# Changes to a minibinder against a Halobacteriales acyl-CoA thioesterase

The target is an acyl-CoA thioesterase from Halobacteriales.

Target sequence: MSADTYTYTIDVRFRDLDPRSHANHAVYISYCEQAKAALFEEVLTVSLADAPTVVRSLDIEYERAVTLGDRIEVAIGVGHLGRTSYALEYDLGVEDERVATARTMSVRLDSEGTPEPLPDSWRERLGPYHDEA

Starting binder: GERERRERLRKLLQELYDVLAELIESDEEPNEDDREEIVFMFEQLRPYLPPDQVARLEELMSGFEEGDDDSAEGMAEEIARILEALQ

Predicted complex (target, then binder):
């Protein structure tokens, strides 16, 4: 049985487009961040503002341009659950065609900015989305 | 102040030690995410340590990244030594 994925849908807006009528490549990262915020609210039951983490690294591959009227489906899985860190894997699609993939590695921080262990509740709630090692 | 800096150093050292200890105990080979976590934690620690301790940990980190089995244990031992000195 494969791990679950969390899905979130975003409508491409006119303001997302560059003069060539394609979404700017930086905007794809914004789509990932919007979906991550939704995952935090819906799965972890926390706001990103209340759960400080830092993105340590980001990989993204752009496969297809997106344009006005496209509806982006962002699928998130968990690639890694470390002691203080986690990795999220993003698959962005339009009408079942992949337009980009991305991966972030993030570290959870305490209120003073020091790395700290992921809460047991995060491990429990993210577990269904994690392809085990 | 110096007290807050020392407490932050102790906390960073403890967290890195705990990550290393879990890897050693698991008997599993560290993957790239494990290495990236350790590298990140070392980078947070670096400004708090004197250059000789940094140099020693960097040698062990290099061996760890190359897959030397003893490097994780060496790093954990060095960190434990520094923690003990801090009380």
């Amino acid at each position: 049985m494969s791990a679950d994925t969390y899905t979130y849908t975003i409508d491409v807006r006119f303001r997302d487009l560059d003069p060539r009528s394609h979404a700017n490549h930086a905007v794809y990262i914004s789509y990932c961040e919007q979906a991550k915020a939704a995952l935090f609210e819906e799965v972890l039951t926390v706001s990103l503002a209340d759960a400080p983490t830092v993105v340590r690294s980001l990989d993204i591959e752009y496969e297809r341009a997106v344009t006005l009227g496209d509806r982006i489906e962002v699928a998130i899985g968990v690639g890694h659950l470390g002691r203080t860190s986690y990795a999220l894997e993003y698959d962005l699609g339009v009408e079942d065609e992949r337009v980009a993939t991305a991966r972030t590695m993030s570290v959870r921080l305490d209120s003073e900015g020091t790395p700290e262990p992921l809460p047991d509740s995060w491990r429990e709630r993210l577990g269904p989305y994690h392809d085990e090692a | 102040g110096e007290r807050e800096r020392r407490e932050r150093l102790r906390k960073l050292l403890q967290e890195l030690y705990d990550v290393l200890a879990e890897l050693i105990e698991s008997d599993e080979e560290p993957n790239e995410d494990d290495r990236e976590e350790i590298v990140f934690m070392f980078e947070q620690l670096r400004p708090y340590l004197p250059p000789d301790q940094v140099a020693r940990l960097e040698e062990l980190m290099s061996g760890f990244e190359e897959g030397d089995d003893d490097s994780a244990e060496g790093m954990a031992e060095e960190i434990a030594r520094i923690l003990e000195a801090l009380q």

All structures and effects on binding described here are computed predictions, untested by experiment.

## The target's 109–117 loop and the binder's acidic residues

Candidate 1, E15I+F40Y+Q44N, is predicted to stabilize the complex relative to the starting binder. In the binder's first helix, position 15 trades a salt bridge with target R83 for packing against target P117. In the second helix, Y40 keeps the phenylalanine's contacts with target R56 and V107 and reaches P115 in place of V54. Binder N44 also meets P115, whereas the glutamine had no steady partner. Better coverage of these prolines may explain the gain, although the three changes cannot be separated. This design becomes the incumbent.

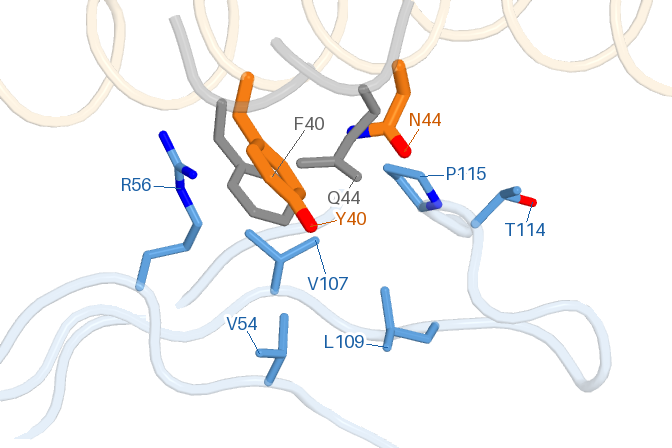
F40Y and Q44N near target V54, R56, V107 and P115, with old side chains in gray, new ones in orange and target residues in blue. In every panel, a dashed line is a polar contact in that particular model; the text follows the consensus of the predictions, so the two can differ.

Candidate 2, R8Q+D33S, scores far below the incumbent, and its placement on the target is uncertain. In the incumbent, binder R8 pairs with target E112 and rests on T114, while binder D33 pairs with target R103 and lies against H80 and M105. Neutral replacements cannot form either salt bridge, which plausibly accounts for the loss.

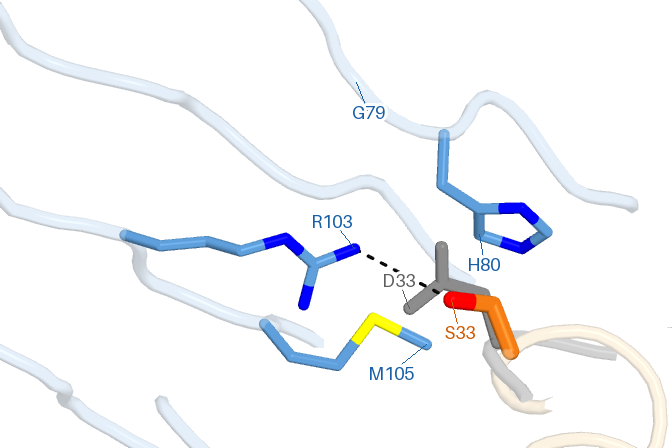
D33S with target H80, R103 and M105.

Candidate 3, E37R+N44Q, gives a large predicted loss and no reliable binding geometry. The incumbent's E37, in its second helix, hydrogen-bonds to the backbone of target R83, T84 and S85 and to the T84 side chain. A carboxylate is well suited to accepting bonds from backbone NH groups, whereas arginine is a bulkier, positive donor. E37R is the likelier cause, since the starting binder already has glutamine at 44, though that reversion may also cost the contact with target P115.

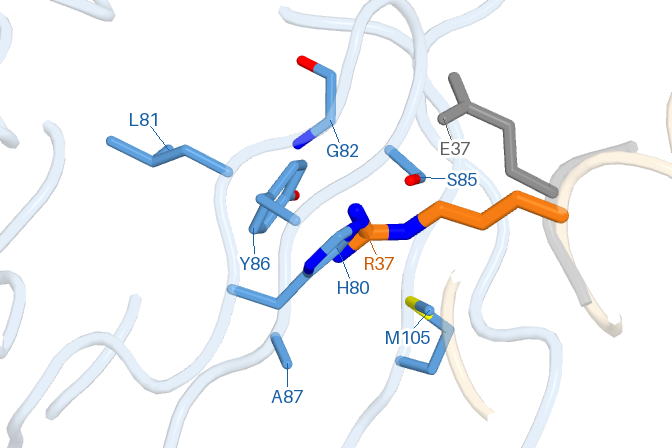
E37R near target H80, G82, S85 and M105, with the variant overlaid on the earlier design's pose.

Candidate 4, R8K+D18G, is superior by the score. Binder K8 preserves the salt bridge with target E112, adds one with D110 and hydrogen-bonds to T114, so lysine appears to suit this acidic loop. Glycine at binder position 18 gives up the aspartate's salt bridge and only grazes target R83. Elsewhere, binder E36 gains a salt bridge with target R56. The new pairings may outweigh the lost one, and both changes are carried forward.

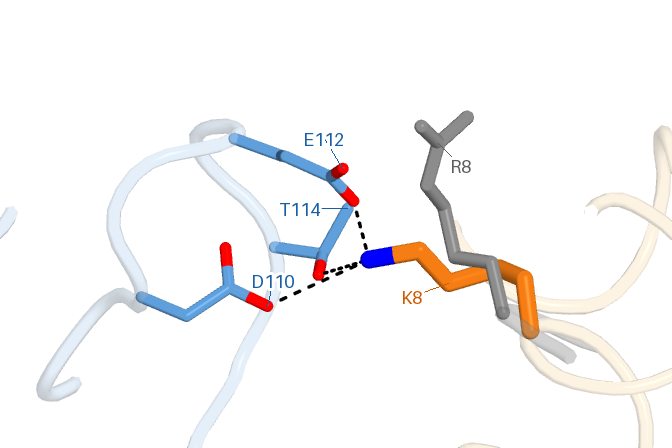
R8K with target D110, E112 and T114.

## The target's 82–85 segment and neighboring strands

Candidate 5, E37R+Y40R, is predicted to destabilize the complex severely, and the binder cannot be placed with confidence. It removes both the glutamate bonded to target residues 83–85 and the ring that now covers target V54, R56, V107 and P115. Two arginines also bring positive charge toward target R83 and R56, so repulsion may compound the loss of fit.

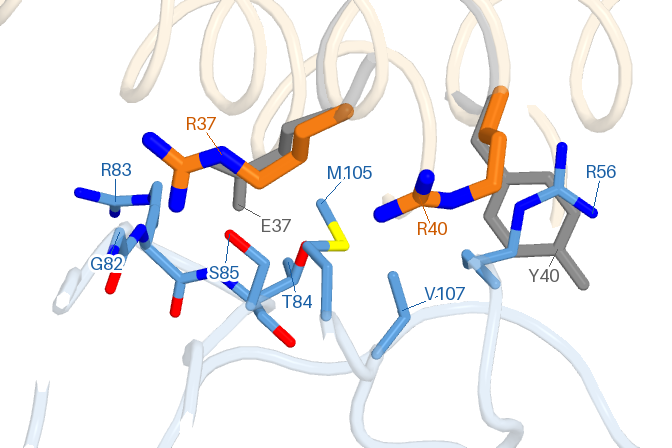
E37R and Y40R near target R56, R83, T84, S85 and V107, superimposed on the earlier design's pose.

Candidate 6, V19I+E32R+S71M, scores above the incumbent and replaces it. Binder I19 leans on target R83 as the valine did, with a slightly larger nonpolar surface. At binder position 32, where glutamate had no lasting contact, arginine forms a salt bridge with D59 on a target strand. That pair is the most evident explanation, although it is not tested alone. Position 71, in the binder's fourth helix, has no stable contact with the target before or after.

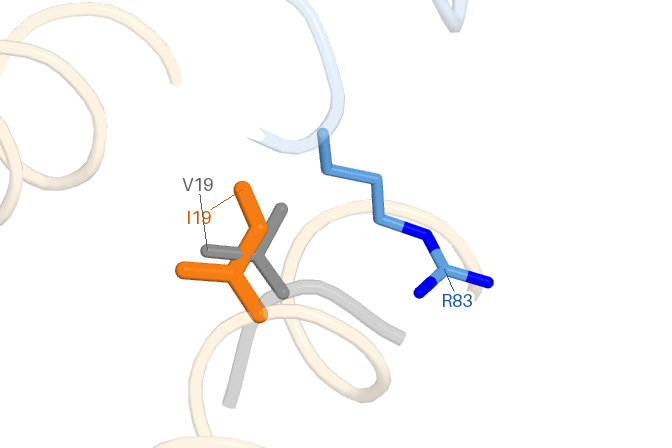
V19I beside target R83.

Candidate 7, E37A+Y40H, is far inferior by the score and yields no dependable pose. Alanine at binder position 37 has no side-chain group to accept hydrogen bonds from target residues 83–85. Histidine at 40 keeps a ring, but a smaller, more polar one that may cover target V54 and V107 poorly. Either change could be responsible.

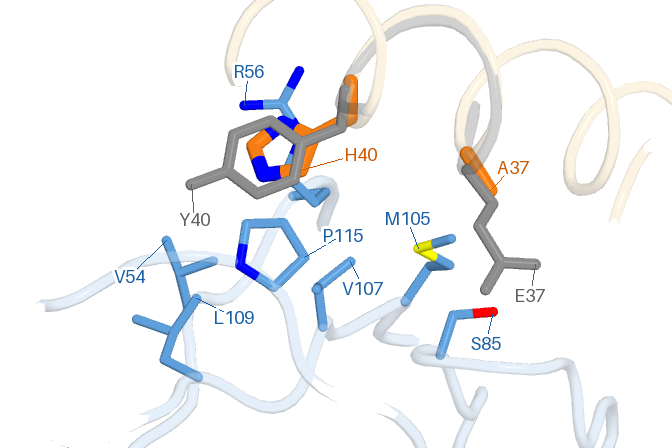
E37A and Y40H near target V54, R56, S85, V107 and P115, with the variant placed on the earlier design's pose.

Candidate 8, R32Q+E37R, is predicted to bind much more weakly, with its orientation unresolved. Glutamine cannot maintain binder R32's salt bridge with target D59, but earlier incumbents dock without that pair. The displacement of binder E37 from target residues 83–85 is therefore the stronger suspect, especially as E37R has now fared badly alongside three different changes.

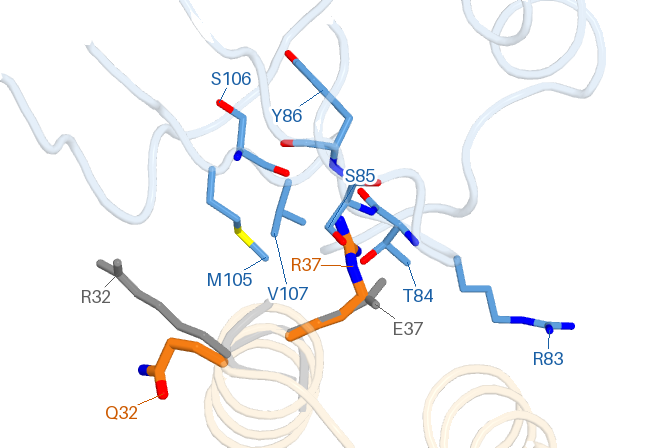
E37R and R32Q on the earlier design's pose, with target R83, T84, S85 and M105.

Candidate 9, K8V+E37I, brings a large predicted loss, and no trustworthy arrangement of the complex emerges. Valine cannot reproduce binder K8's bonds to target D110, E112 and T114, nor can isoleucine reproduce binder E37's bonds to target residues 83–85. Both sites seem to need polar partners that hydrocarbon bulk cannot replace.

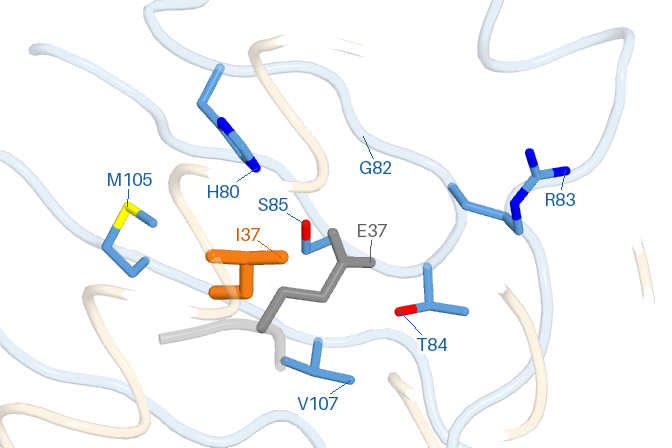
E37I with target G82, R83, T84 and S85.

## The surface around target R56, M105 and V107

Candidate 10, I19Y+E36F+Y40E, scores far below the incumbent. Binder Y19 still lies against target R83. Binder F36 loses the glutamate's salt bridge with target R56 but spreads over R56, S85, M105 and V107. Binder E40 takes over that salt bridge and still touches V107, yet leaves target V54 and P115. Binder R32 also parts from target D59, and binder E37 loses some of its hold on target S85. The new charge pair apparently cannot compensate for the missing ring at 40, and F36 may crowd the neighboring E37.

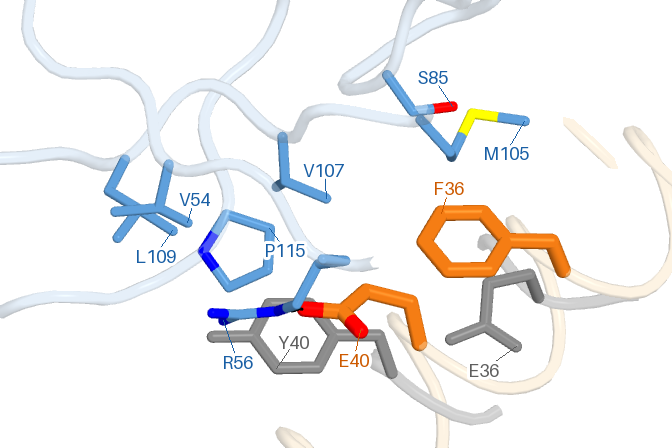
Y40E and E36F with target V54, R56, S85, M105, V107 and P115.

Candidate 11, I15V+D34T+Y40N, is predicted to destabilize the complex substantially. Binder V15 retains the contact with target P117, and binder position 34 only brushes target H80 with either side chain. The clearest difference is at binder position 40, where asparagine hydrogen-bonds to target R56 but abandons V54, V107 and P115. The salt bridges from binder R32 and E36 also disappear, as does E36's contact with target M105. This again suggests that a polar bond to R56 is a poor substitute for broad aromatic packing.

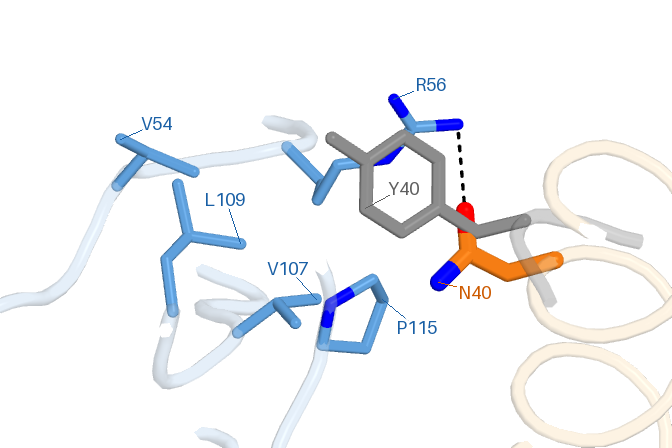
Y40N with target V54, R56, V107 and P115.

Candidate 12, E36I+M61V, is predicted to bind more tightly and becomes the incumbent. Binder I36 forfeits the salt bridge with target R56 while staying against R56 and M105. A compact hydrophobic side chain may suit the methionine and the arginine's aliphatic stem, without the cost of stripping water from a carboxylate. Position 61, in the binder's third helix, has no persistent target contact in either form, but an indirect contribution cannot be excluded.

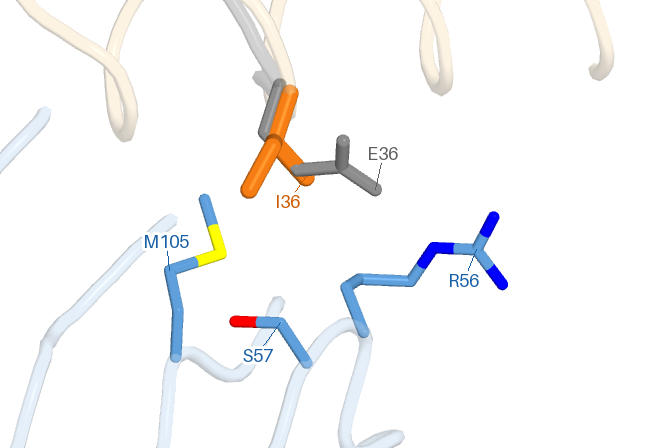
E36I with target R56, S57 and M105.

Candidate 13, M41V+E78L, scores about level with the incumbent and is not retained. Binder V41 touches target P115 just as the methionine does, suggesting that either nonpolar side chain suffices. Position 78, in the binder's fourth helix, does not engage the target steadily as glutamate or leucine.

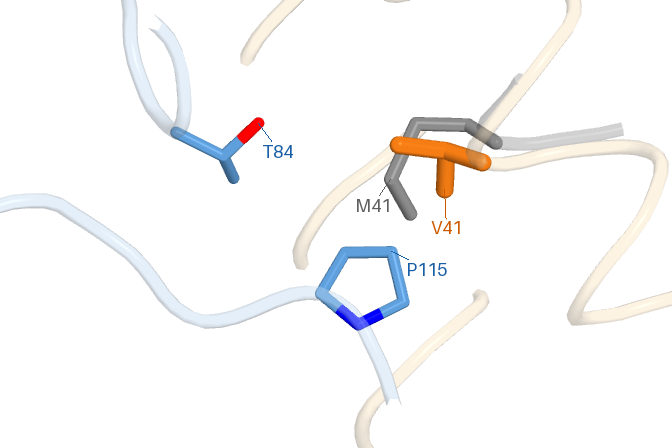
M41V with target T84 and P115.

Candidate 14, I36L+E37L, is far inferior by the score and has no well-defined docking position. Leucine at binder position 36 alters the shape presented to target R56 and M105. At 37, it approximates glutamate in size but cannot hydrogen-bond to target residues 83–85. The result fits the earlier replacements of E37, although I36L may share the responsibility.

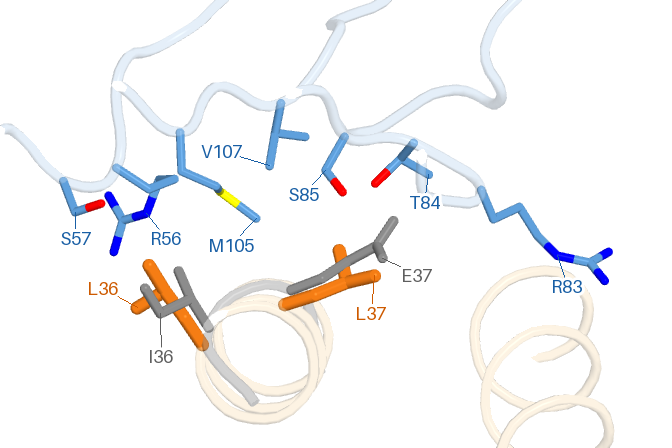
E37L and I36L near target R56, T84, S85 and M105, overlaid on the earlier design's pose.

## Contacts around target R83 and H80

Candidate 15, E22R+R32Q+D33T, is predicted to bind far more weakly. In the incumbent, binder E22, R32 and D33 form salt bridges with target R83, D59 and R103, respectively. R22 and Q32 find no consistent partner, and T33 keeps only the packing against target H80 and M105. The loss of charge complementarity is a likely cause, perhaps aggravated by placing an arginine near target R83, but the share of each change is unknown.

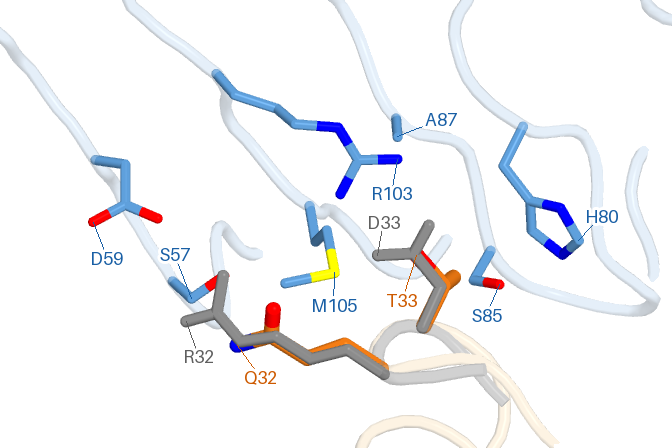
D33T and R32Q with target D59, H80, R103 and M105.

Candidate 16, E22N+I36L, gives a large predicted loss. Binder N22 no longer pairs with target R83, instead bonding to the backbone of target P115 and touching P117. Binder L36 leaves target R56 and M105 and makes only a glancing contact with H80, while binder K8 loses target D110 and T114. Such different partners suggest that the whole binder has shifted. The missing charge at 22, the altered branching at 36, or both may be the trigger.

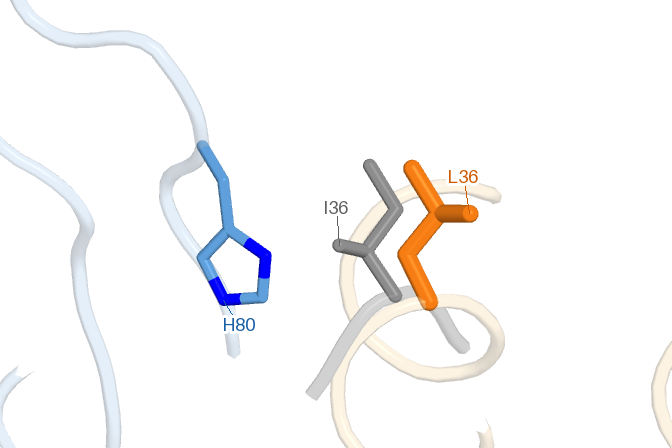
I36L near target H80, with the old binder superimposed on the new pose.

## The resulting design and the target's preferences

The best design overall is candidate 12, which scores far above the starting binder and has a confidently predicted interface. It carries R8K+E15I+D18G+V19I+E32R+E36I+F40Y+Q44N+M61V+S71M.

Final binder: GERERREKLRKLLQILYGILAELIESDEEPNRDDRIEIVYMFENLRPYLPPDQVARLEELVSGFEEGDDDMAEGMAEEIARILEALQ

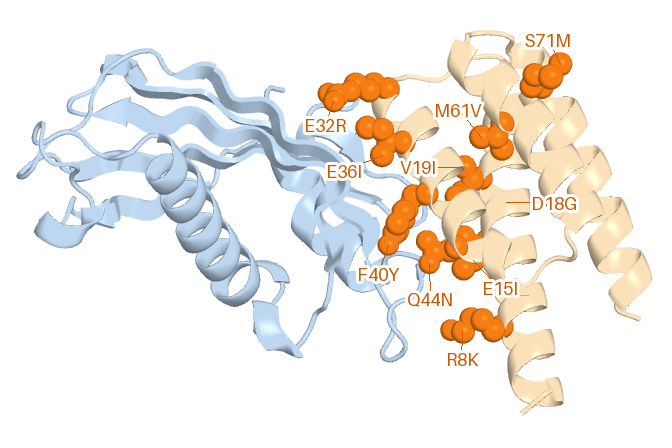
The whole final complex, with the target in pale blue, the binder in pale orange and side chains that differ from the start as orange spheres.

The predictions favor a binder whose second helix carries the center of the interface, supported by the first. The most consistent preference is for glutamate at binder position 37, hydrogen-bonded to target residues 83–85: every candidate with arginine, alanine, isoleucine or leucine there lacks a credible pose. Binder position 40 favors a large aromatic side chain, tyrosine in the best design, over target V54, R56, V107 and P115. Position 36 favors isoleucine against target R56 and M105, and even leucine appears only in poorly scoring candidates.

Around this center, the predictions favor complementary charges: binder K8 with target D110 and E112, binder E22 with target R83, binder R32 with target D59, and binder D33 with target R103. Binder I15 and I19 supply nonpolar packing against target P117 and R83, while binder N44 and either methionine or valine at 41 meet target P115. Salt bridges from binder positions 15, 18 and 36 appear dispensable.

The predictions argue against replacing binder E37, putting a charged or smaller polar side chain at 40, or removing the charges at 8, 22, 32 and 33. Because every candidate combines changes, these preferences are inferred from recurring patterns, and none is established for a residue in isolation.